# Designing an antibody Fv against ribosomal silencing factor RsfS

Target, RsfS from Eubacteriales: MLTDSKKLAMEIAKIIDDKKGQDICVLNIEHISSFADYFIIASGTSTRQVKAIADEIEDKLIEKGIFPDHKEGYDTGTWILLDYLSVVVHVFVEEERHFYNLERVWKDAINENIDKA

Starting Fv, numbered sequentially along each chain: VH: DVQLQESGPSLVKPSQTLSLTCSVTGDSINSGAWSWIRKFPGNRLEYMGYVSFLGPNFYNPSLKSRISITRDTSKNQYYLDLNSVTTEDTATYYCANRGGRYWGQGTLVTVSA VL: DIVLTQSPATLSVTPGNSVSLSCRASQSVSYRLHWYQQKSHESPRLLIKYASVLLSGIPSRFRGRGRGTRFRLSINSVETEDFGMYFCQQNYSDLATFGGGTKLEIK

Backbone model:
Amino acid sequence: MLTDSKKLAMEIAKIIDDKKGQDICVLNIEHISSFADYFIIASGTSTRQVKAIADEIEDKLIEKGIFPDHKEGYDTGTWILLDYLSVVVHVFVEEERHFYNLERVWKDAINENIDKA
Amino acid sequence: DVQLQESGPSLVKPSQTLSLTCSVTGDSINSGAWSWIRKFPGNRLEYMGYVSFLGPNFYNPSLKSRISITRDTSKNQYYLDLNSVTTEDTATYYCANRGGRYWGQGTLVTVSA
Amino acid sequence: DIVLTQSPATLSVTPGNSVSLSCRASQSVSYRLHWYQQKSHESPRLLIKYASVLLSGIPSRFRGRGRGTRFRLSINSVETEDFGMYFCQQNYSDLATFGGGTKLEIK
């Protein structure tokens, strides 16, 4: 089953929110990037929570037959990247997030709130 | 099509630095993660590390003091440098994307006096 | 390091028969177990991702199963093109590790 990039991004954002991830940011980068359509950036309060969030994303998506291309940074848990090709997920401990400040690097992205409709 | 190709010397002397290049065509190294893997005589595979554009890099702890993986996005190439080699570093070296779908053909590097 | 133990080390089989290869992990890797084939003088070829997902272009006679620490690769009705080495690989950890391989050879 093909999943629209926006639907996948919002589903991932909801999984993060259900796991109490903080400062969840869904960035539409379609207009400025050729390698991905969306970035999702979120924070956890500890390396344990960051790992738990990443695990939950993967577990939920695997149940739907959706697999990441790869995962980075899992062992340390200060910055985990899950690469779903069209959607790239970043989960940070808060201190690491401020250091890299990916939102500023991608400031021309369209920030899309978690659906409140 | 995505293609990866290793290049570099086939013979390196002990104590020198082994330097290899992976040239990538059909995809940009500006996204994803790009790995080096080696296969020893006797068919043992060892993951060496990866360079990532968007996330953290990684090096195998057993190699951490000797290994560097770098990239040149203008050439769409990434590189392996392995310092202070010994004969135990003799292996076939592969570049591959982190997901494992695309591999280079491999290059045999022999470390010998 | 997560150690992957493959068994048997060698399987001799007559084409047309079915085989099953085993991979055991020293700790749980969830579904993060992948299978590669490597023929002589070729690069590794990814066959199965996430324990059971066949890559496009891989014949349906290949099947993977397992979760956690115990995984199997089955080949139904082995064909002559299937002979070679088979490796399992995990990427649950940032340090990917490979099993020692199973050599599939003609009987």

Nothing here is measured; every structure and outcome is a computed prediction.

## Round 1

Should we worry that VH Arg98 to Leu and VL Ser93 to His might wreck binding? The starting design has no reliable pose, so its contacts are unknown.

Result: Yes, binding is predicted to worsen. This variant also lacks a reliable pose, leaving the loss unexplained. The starting design remains the parent.

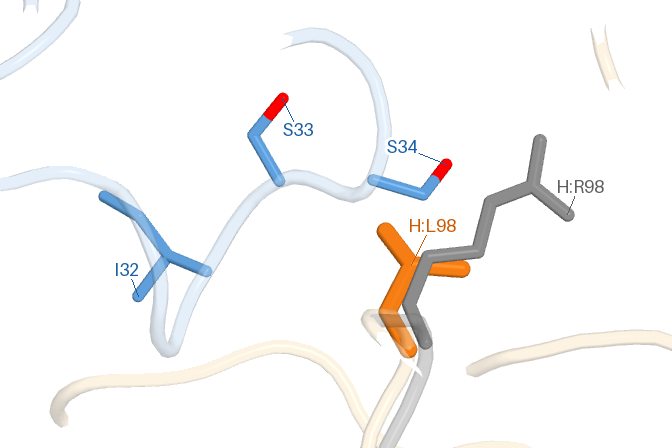
VH Arg98 (gray, overlaid on the new pose) to Leu (orange), with target Ile32, Ser33 and Ser34 (blue). Dashes in these pictures mark polar contacts in a single prediction; the text follows the consensus of the predictions, so the two can differ.

## Round 2

Do VH Gly55 to Glu and VL Arg32 to Tyr leave binding unchanged? They sit in CDR-H2 and CDR-L1, with no known contacts.

Result: No, predicted binding goes down. Placement is still too uncertain to suggest why, and both mutations are dropped.

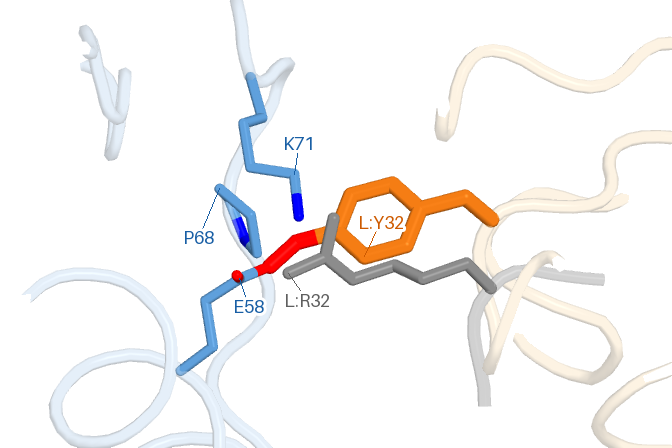
VL Arg32 to Tyr, with target Glu58, Pro68 and Lys71.

## Round 3

Does VL Leu95 to Asn, in CDR-L3, reduce affinity? The leucine's contacts are unknown.

Result: No, it raises predicted affinity, and this variant becomes the parent. A credible pose appears, although Asn95 only grazes target Asp75. The benefit may be indirect, perhaps through the loop's shape.

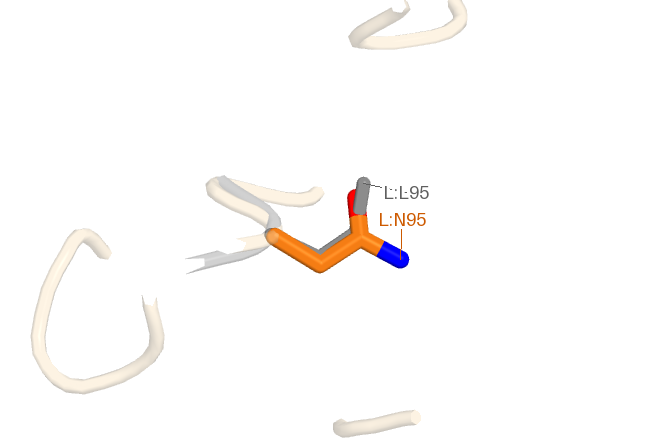
VL Leu95 to Asn, with no target residue near enough to draw.

## Round 4

Is there reason to fear VH Ser31 to Leu with VL Tyr50 to Gly? The serine rests against target Phe35. The tyrosine lies against target Phe67 and Pro68, hydrogen-bonding to the latter's backbone.

Result: Yes, binding is predicted to worsen sharply, so the parent stays. The pose becomes uncertain. Losing the aromatic ring is a plausible cause, but the bulkier leucine may contribute.

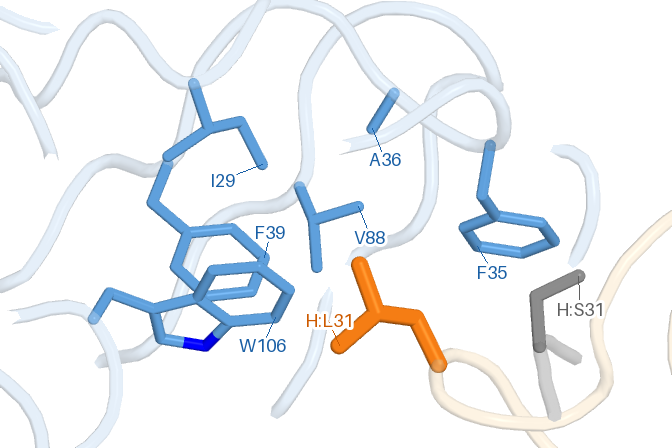
VH Ser31 to Leu, with target Phe35, Ala36 and Phe39.

## Round 5

Do VH Tyr50 to Asp, VL Tyr50 to Gln and VL Asp94 to Tyr leave binding unchanged? VH Tyr50 contacts target Glu72 and Gly73, VL Tyr50 covers target Phe67 and Pro68, and VL Asp94 hydrogen-bonds to the target backbone from Gly73 to Asp75.

Result: No, predicted binding falls steeply, and the parent is kept. No dependable pose remains, probably because several anchors change at once.

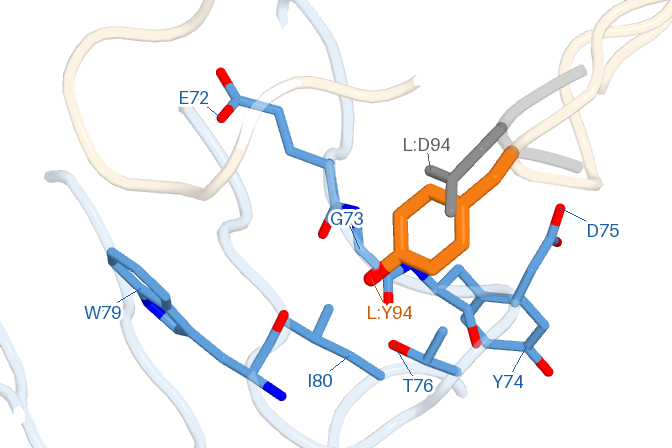
VL Asp94 to Tyr, overlaid on the parent's pose, with target Gly73, Tyr74 and Asp75.

## Round 6

Do VH Ser52 to Gly and VL Ser93 to Arg reduce affinity? The serines hydrogen-bond to target Glu72 and Asp75, respectively.

Result: No, they raise predicted affinity and carry forward. VL Arg93 lies against target Tyr74 and Asp75. VH Gly52 hardly reaches target Glu72, but neighboring VH Phe53 gains a backbone hydrogen bond to it and packing against target Phe35 and His70. A few other VH contacts disappear. CDR-H2 may be settling more favorably, though neither mutation can be credited alone.

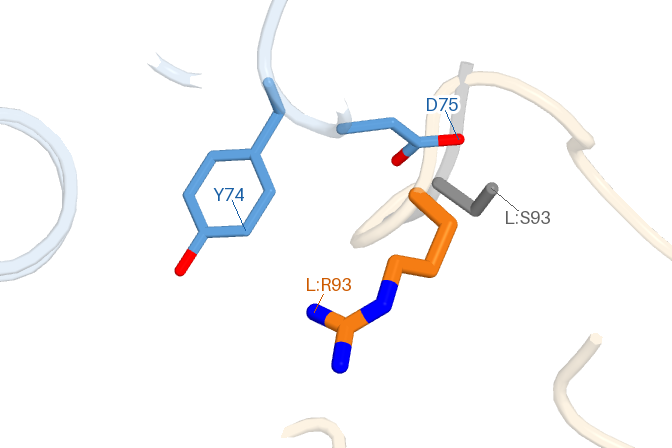
VL Ser93 to Arg, with target Tyr74 and Asp75.

## Round 7

Should we worry about VH Phe53 to Tyr with VL Lys49 to Asn? The phenylalanine nestles among target Phe35, His70, Leu81, Asp83 and Val88, while the framework lysine touches target Phe67.

Result: Yes, binding is predicted to be much weaker, and the parent stands. The pose is unreliable. An added hydroxyl may suit that largely nonpolar patch poorly, or the shorter asparagine may miss target Phe67.

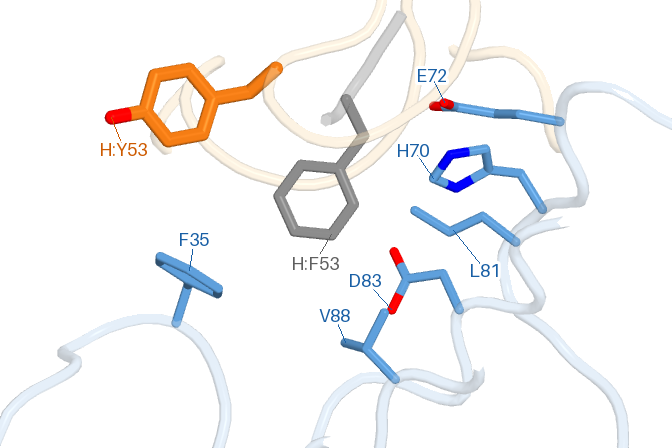
VH Phe53 to Tyr, overlaid on the parent's pose, with target Phe35, His70 and Leu81.

## Round 8

Do VH Gly32 to Ser and VH Ala33 to Phe leave binding unchanged? Both CDR-H1 residues meet target His70, the glycine only faintly.

Result: No, modelled binding drops greatly, and neither is kept. The binder cannot be placed with confidence. Both side chains grow, suggesting that space here is limited.

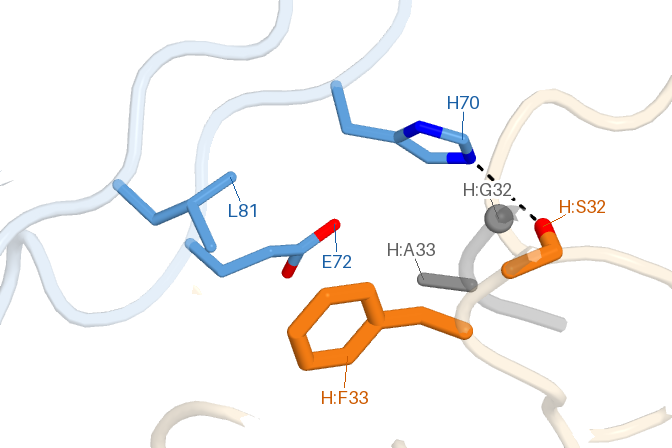
VH Gly32 to Ser and Ala33 to Phe, with target His70, Glu72 and Leu81.

## Round 9

Do VH Gly55 to Pro and VL Arg93 to Ser reduce affinity? The glycine's backbone hydrogen-bonds to target Glu72, and the arginine leans on target Tyr74 and Asp75.

Result: No, predicted affinity rises, giving a new parent. VH Pro55 packs against target Trp79, while VL Ser93 keeps only faint contacts. Proline lacks a backbone NH, but VH Leu54 takes over the bond to target Glu72. VH Phe53 loses some packing. Proline may help by stiffening the loop, though its effect is not isolated.

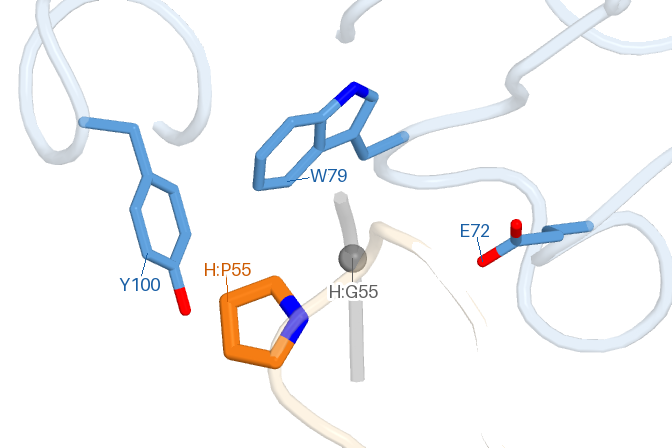
VH Gly55 to Pro, with target Glu72, Trp79 and Tyr100.

## Round 10

Might VH Gly52 to Asn wreck binding? The glycine only brushes target Glu72.

Result: Yes, binding is predicted to suffer badly, so glycine stays. The pose turns doubtful. Asparagine is larger than either glycine or the earlier serine, and may crowd the loop against target Glu72.

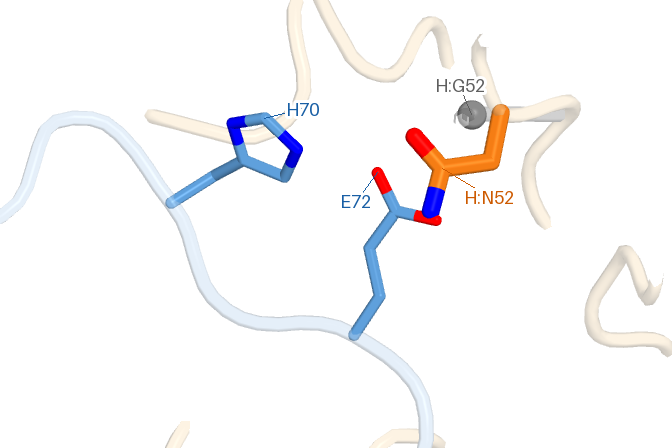
VH Gly52 to Asn, overlaid on the parent's pose, with target His70 and Glu72.

## Round 11

Do VL Tyr31 to Asp and VL Ser93 to Arg leave binding unchanged? The tyrosine rests on target Ile62, and the serine skims target Tyr74 and Asp75.

Result: No, predicted binding plunges, and the parent remains. No trustworthy pose emerges. Since arginine was tolerated in round 6, trading nonpolar packing for a negative charge seems the likelier problem in this parent.

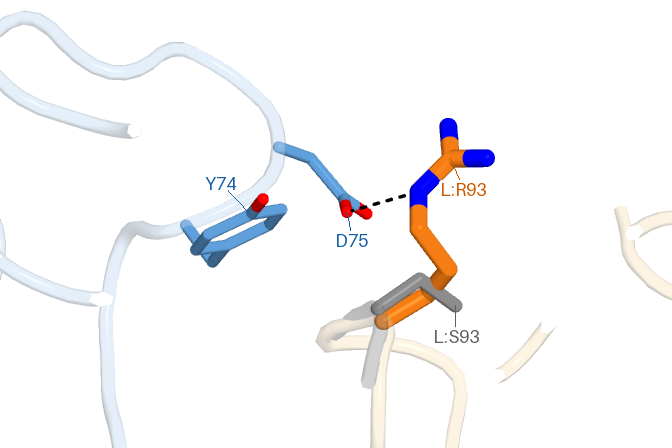
VL Ser93 to Arg, with target Tyr74 and Asp75.

## Round 12

Should VH Leu54 to Phe and VL Lys49 to Arg concern us? The leucine touches target Glu72, Trp79 and Leu81, its backbone bonding to that glutamate. The lysine meets target Phe67.

Result: Yes, binding is predicted to worsen greatly, and both are discarded. VH Phe54 reaches target Phe39, Trp79, Leu81 and His90 but gives up Glu72. VH Pro55 leaves target Trp79, and VL Arg49 scarcely meets target Phe67. The extra packing apparently cannot repay these losses.

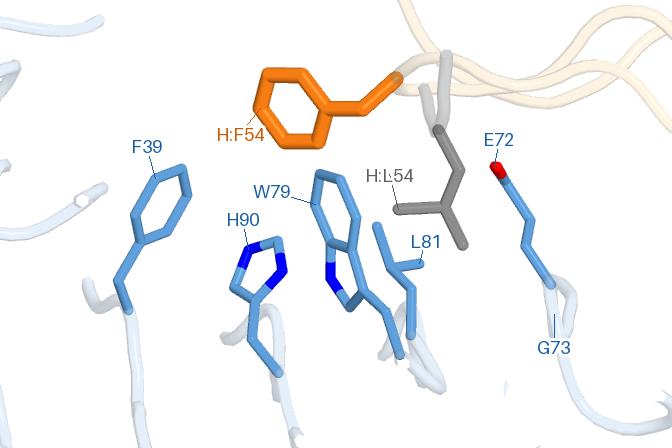
VH Leu54 to Phe, with target Phe39, Glu72, Trp79, Leu81 and His90.

## Round 13

Do VH Gly99 to Ser, VL Ser30 to Arg and VL Tyr31 to Asp reduce affinity? The glycine grazes target Asp69, VL Ser30 hydrogen-bonds to target Asp59, and the tyrosine covers target Ile62.

Result: No, they raise computed affinity, and all three enter the parent. VL Arg30 packs against target Asp55 and forms a salt bridge with Asp59. That pairing may offset VL Asp31, whose negative charge sits near the same target Asp59. VH Ser99 still only grazes target Asp69.

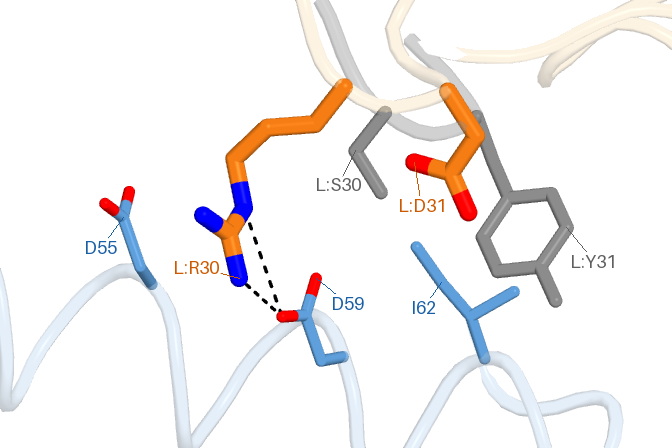
VL Ser30 to Arg and Tyr31 to Asp, with target Asp55, Asp59 and Ile62.

## Round 14

Does VL Arg30 to Gly leave binding unchanged? The arginine touches target Asp55 and pairs with Asp59.

Result: No, predicted binding goes far down, so arginine stays. The pose is no longer dependable. This single mutation suggests that the salt bridge matters, although glycine may also loosen the loop.

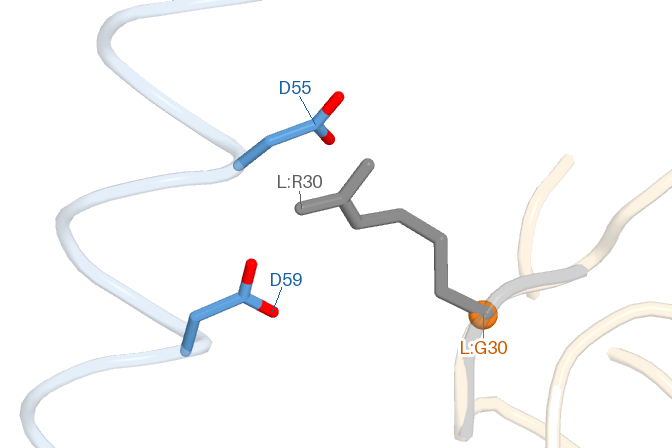
VL Arg30 to Gly, overlaid on the parent's pose, with target Asp55 and Asp59.

## Round 15

Do VH Tyr50 to Phe, VL Asn91 to Val and VL Ser93 to Arg reduce affinity? The tyrosine presses on target Glu72, while the asparagine and serine lightly touch target Lys71 and Asp75, respectively.

Result: Yes, they reduce predicted affinity, and the parent is retained. VH Phe50 and VL Val91 preserve the old contacts, and VL Arg93 adds packing against target Tyr74 and Asp75. These contacts do not explain the decline.

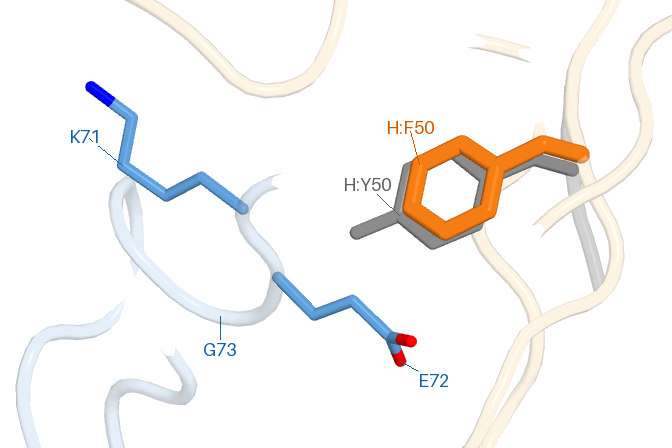
VH Tyr50 to Phe, with target Lys71, Glu72 and Gly73.

## Round 16

Should we worry about VH Tyr50 to Phe with just VL Ser93 to Arg? Again, the tyrosine meets target Glu72 and the serine brushes target Asp75.

Result: Yes, binding is predicted to worsen severely, and the parent stays. Both new residues pack as in round 15, but VL Asp94 loses its hydrogen bond to the backbone of target Gly73. VL Val91, the only difference between the two variants, seems to soften the damage.

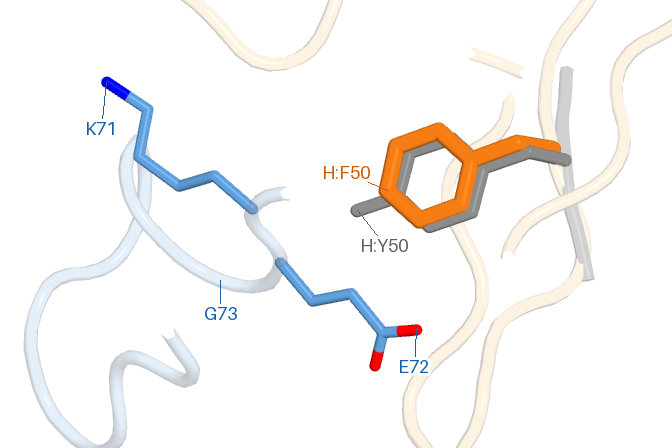
VH Tyr50 to Phe, with target Lys71, Glu72 and Gly73.

## Round 17

Does Tyr50 to Phe in both VH and VL leave binding unchanged? VH Tyr50 rests on target Glu72. VL Tyr50 hydrogen-bonds to target Glu58 and covers Ile62, Phe67 and Pro68.

Result: No, modelled binding falls sharply, so both tyrosines stay. The binder shifts, neither phenylalanine holds a steady contact, and VH Arg98 loses its bond to the backbone of target Lys71. At least one hydroxyl appears important, plausibly the one reaching target Glu58.

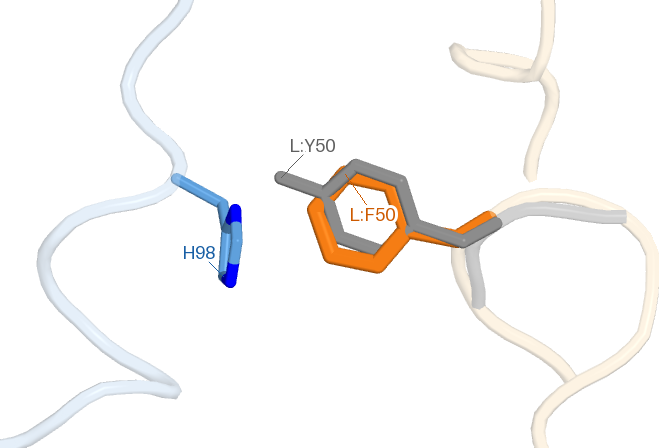
VL Tyr50 to Phe, the parent overlaid on the new pose, with target His98.

## Round 18

Do VH Tyr50 to His and VL Tyr50 to Leu reduce affinity? The first tyrosine contacts target Glu72, the second target Glu58, Ile62, Phe67 and Pro68.

Result: Yes, they greatly reduce predicted affinity, and neither is adopted. The pose is uncertain. These smaller side chains probably cannot match tyrosine's combination of reach, packing and hydrogen bonding.

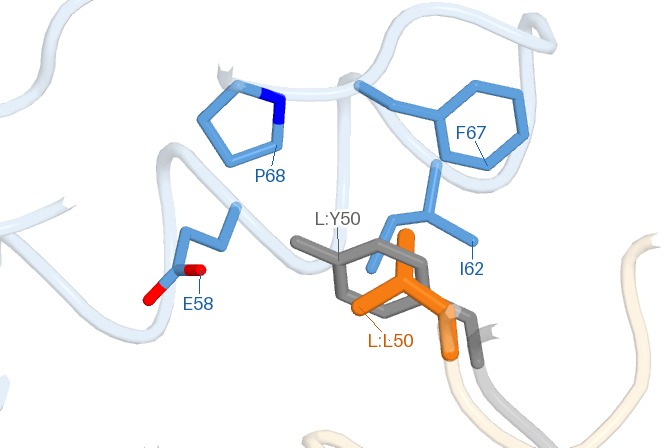
VL Tyr50 to Leu, with target Glu58, Ile62, Phe67 and Pro68.

## What the predictions favor

The best design comes from round 13 and is predicted to bind far better than the start, in a confident pose. It carries VH Gly52, Pro55 and Ser99, and VL Arg30, Asp31 and Asn95.

Final design: VH: DVQLQESGPSLVKPSQTLSLTCSVTGDSINSGAWSWIRKFPGNRLEYMGYVGFLPPNFYNPSLKSRISITRDTSKNQYYLDLNSVTTEDTATYYCANRSGRYWGQGTLVTVSA VL: DIVLTQSPATLSVTPGNSVSLSCRASQSVRDRLHWYQQKSHESPRLLIKYASVLLSGIPSRFRGRGRGTRFRLSINSVETEDFGMYFCQQNYSDNATFGGGTKLEIK

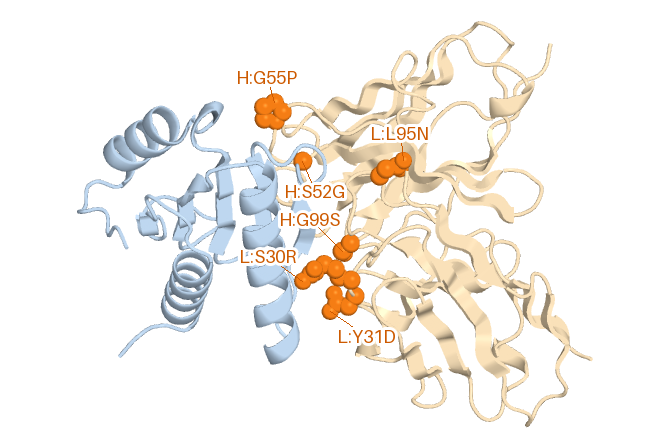
The final complex, with the target pale blue, the binder pale orange and side chains that differ from the start as orange spheres.

The predictions favor positive charge facing the target's acidic helix, where VL Arg30 and Arg32 together engage target Asp55, Glu58 and Asp59. Nearby, VL Tyr50 offers a hydroxyl to target Glu58 and a ring to Ile62, Phe67 and Pro68, helped at Phe67 by VL Lys49 and Val53.

Along target His70 to Asp75, they favor hydrogen bonds from VH Arg98, VL Tyr92, VL Asp94 and the backbone of VH Phe53 and Leu54. Those last two also supply nonpolar side chains that together cover target His70, Trp79 and Leu81, while VH Tyr50 lies against target Glu72.

They disfavor enlarging VH Gly52 or stripping the side chain from VL Arg30. Combined mutations also argue, less directly, against replacing either Tyr50 or adding bulk at VH positions 32, 33, 53 and 54. Extra packing appears to be a poor trade when it costs an existing hydrogen bond.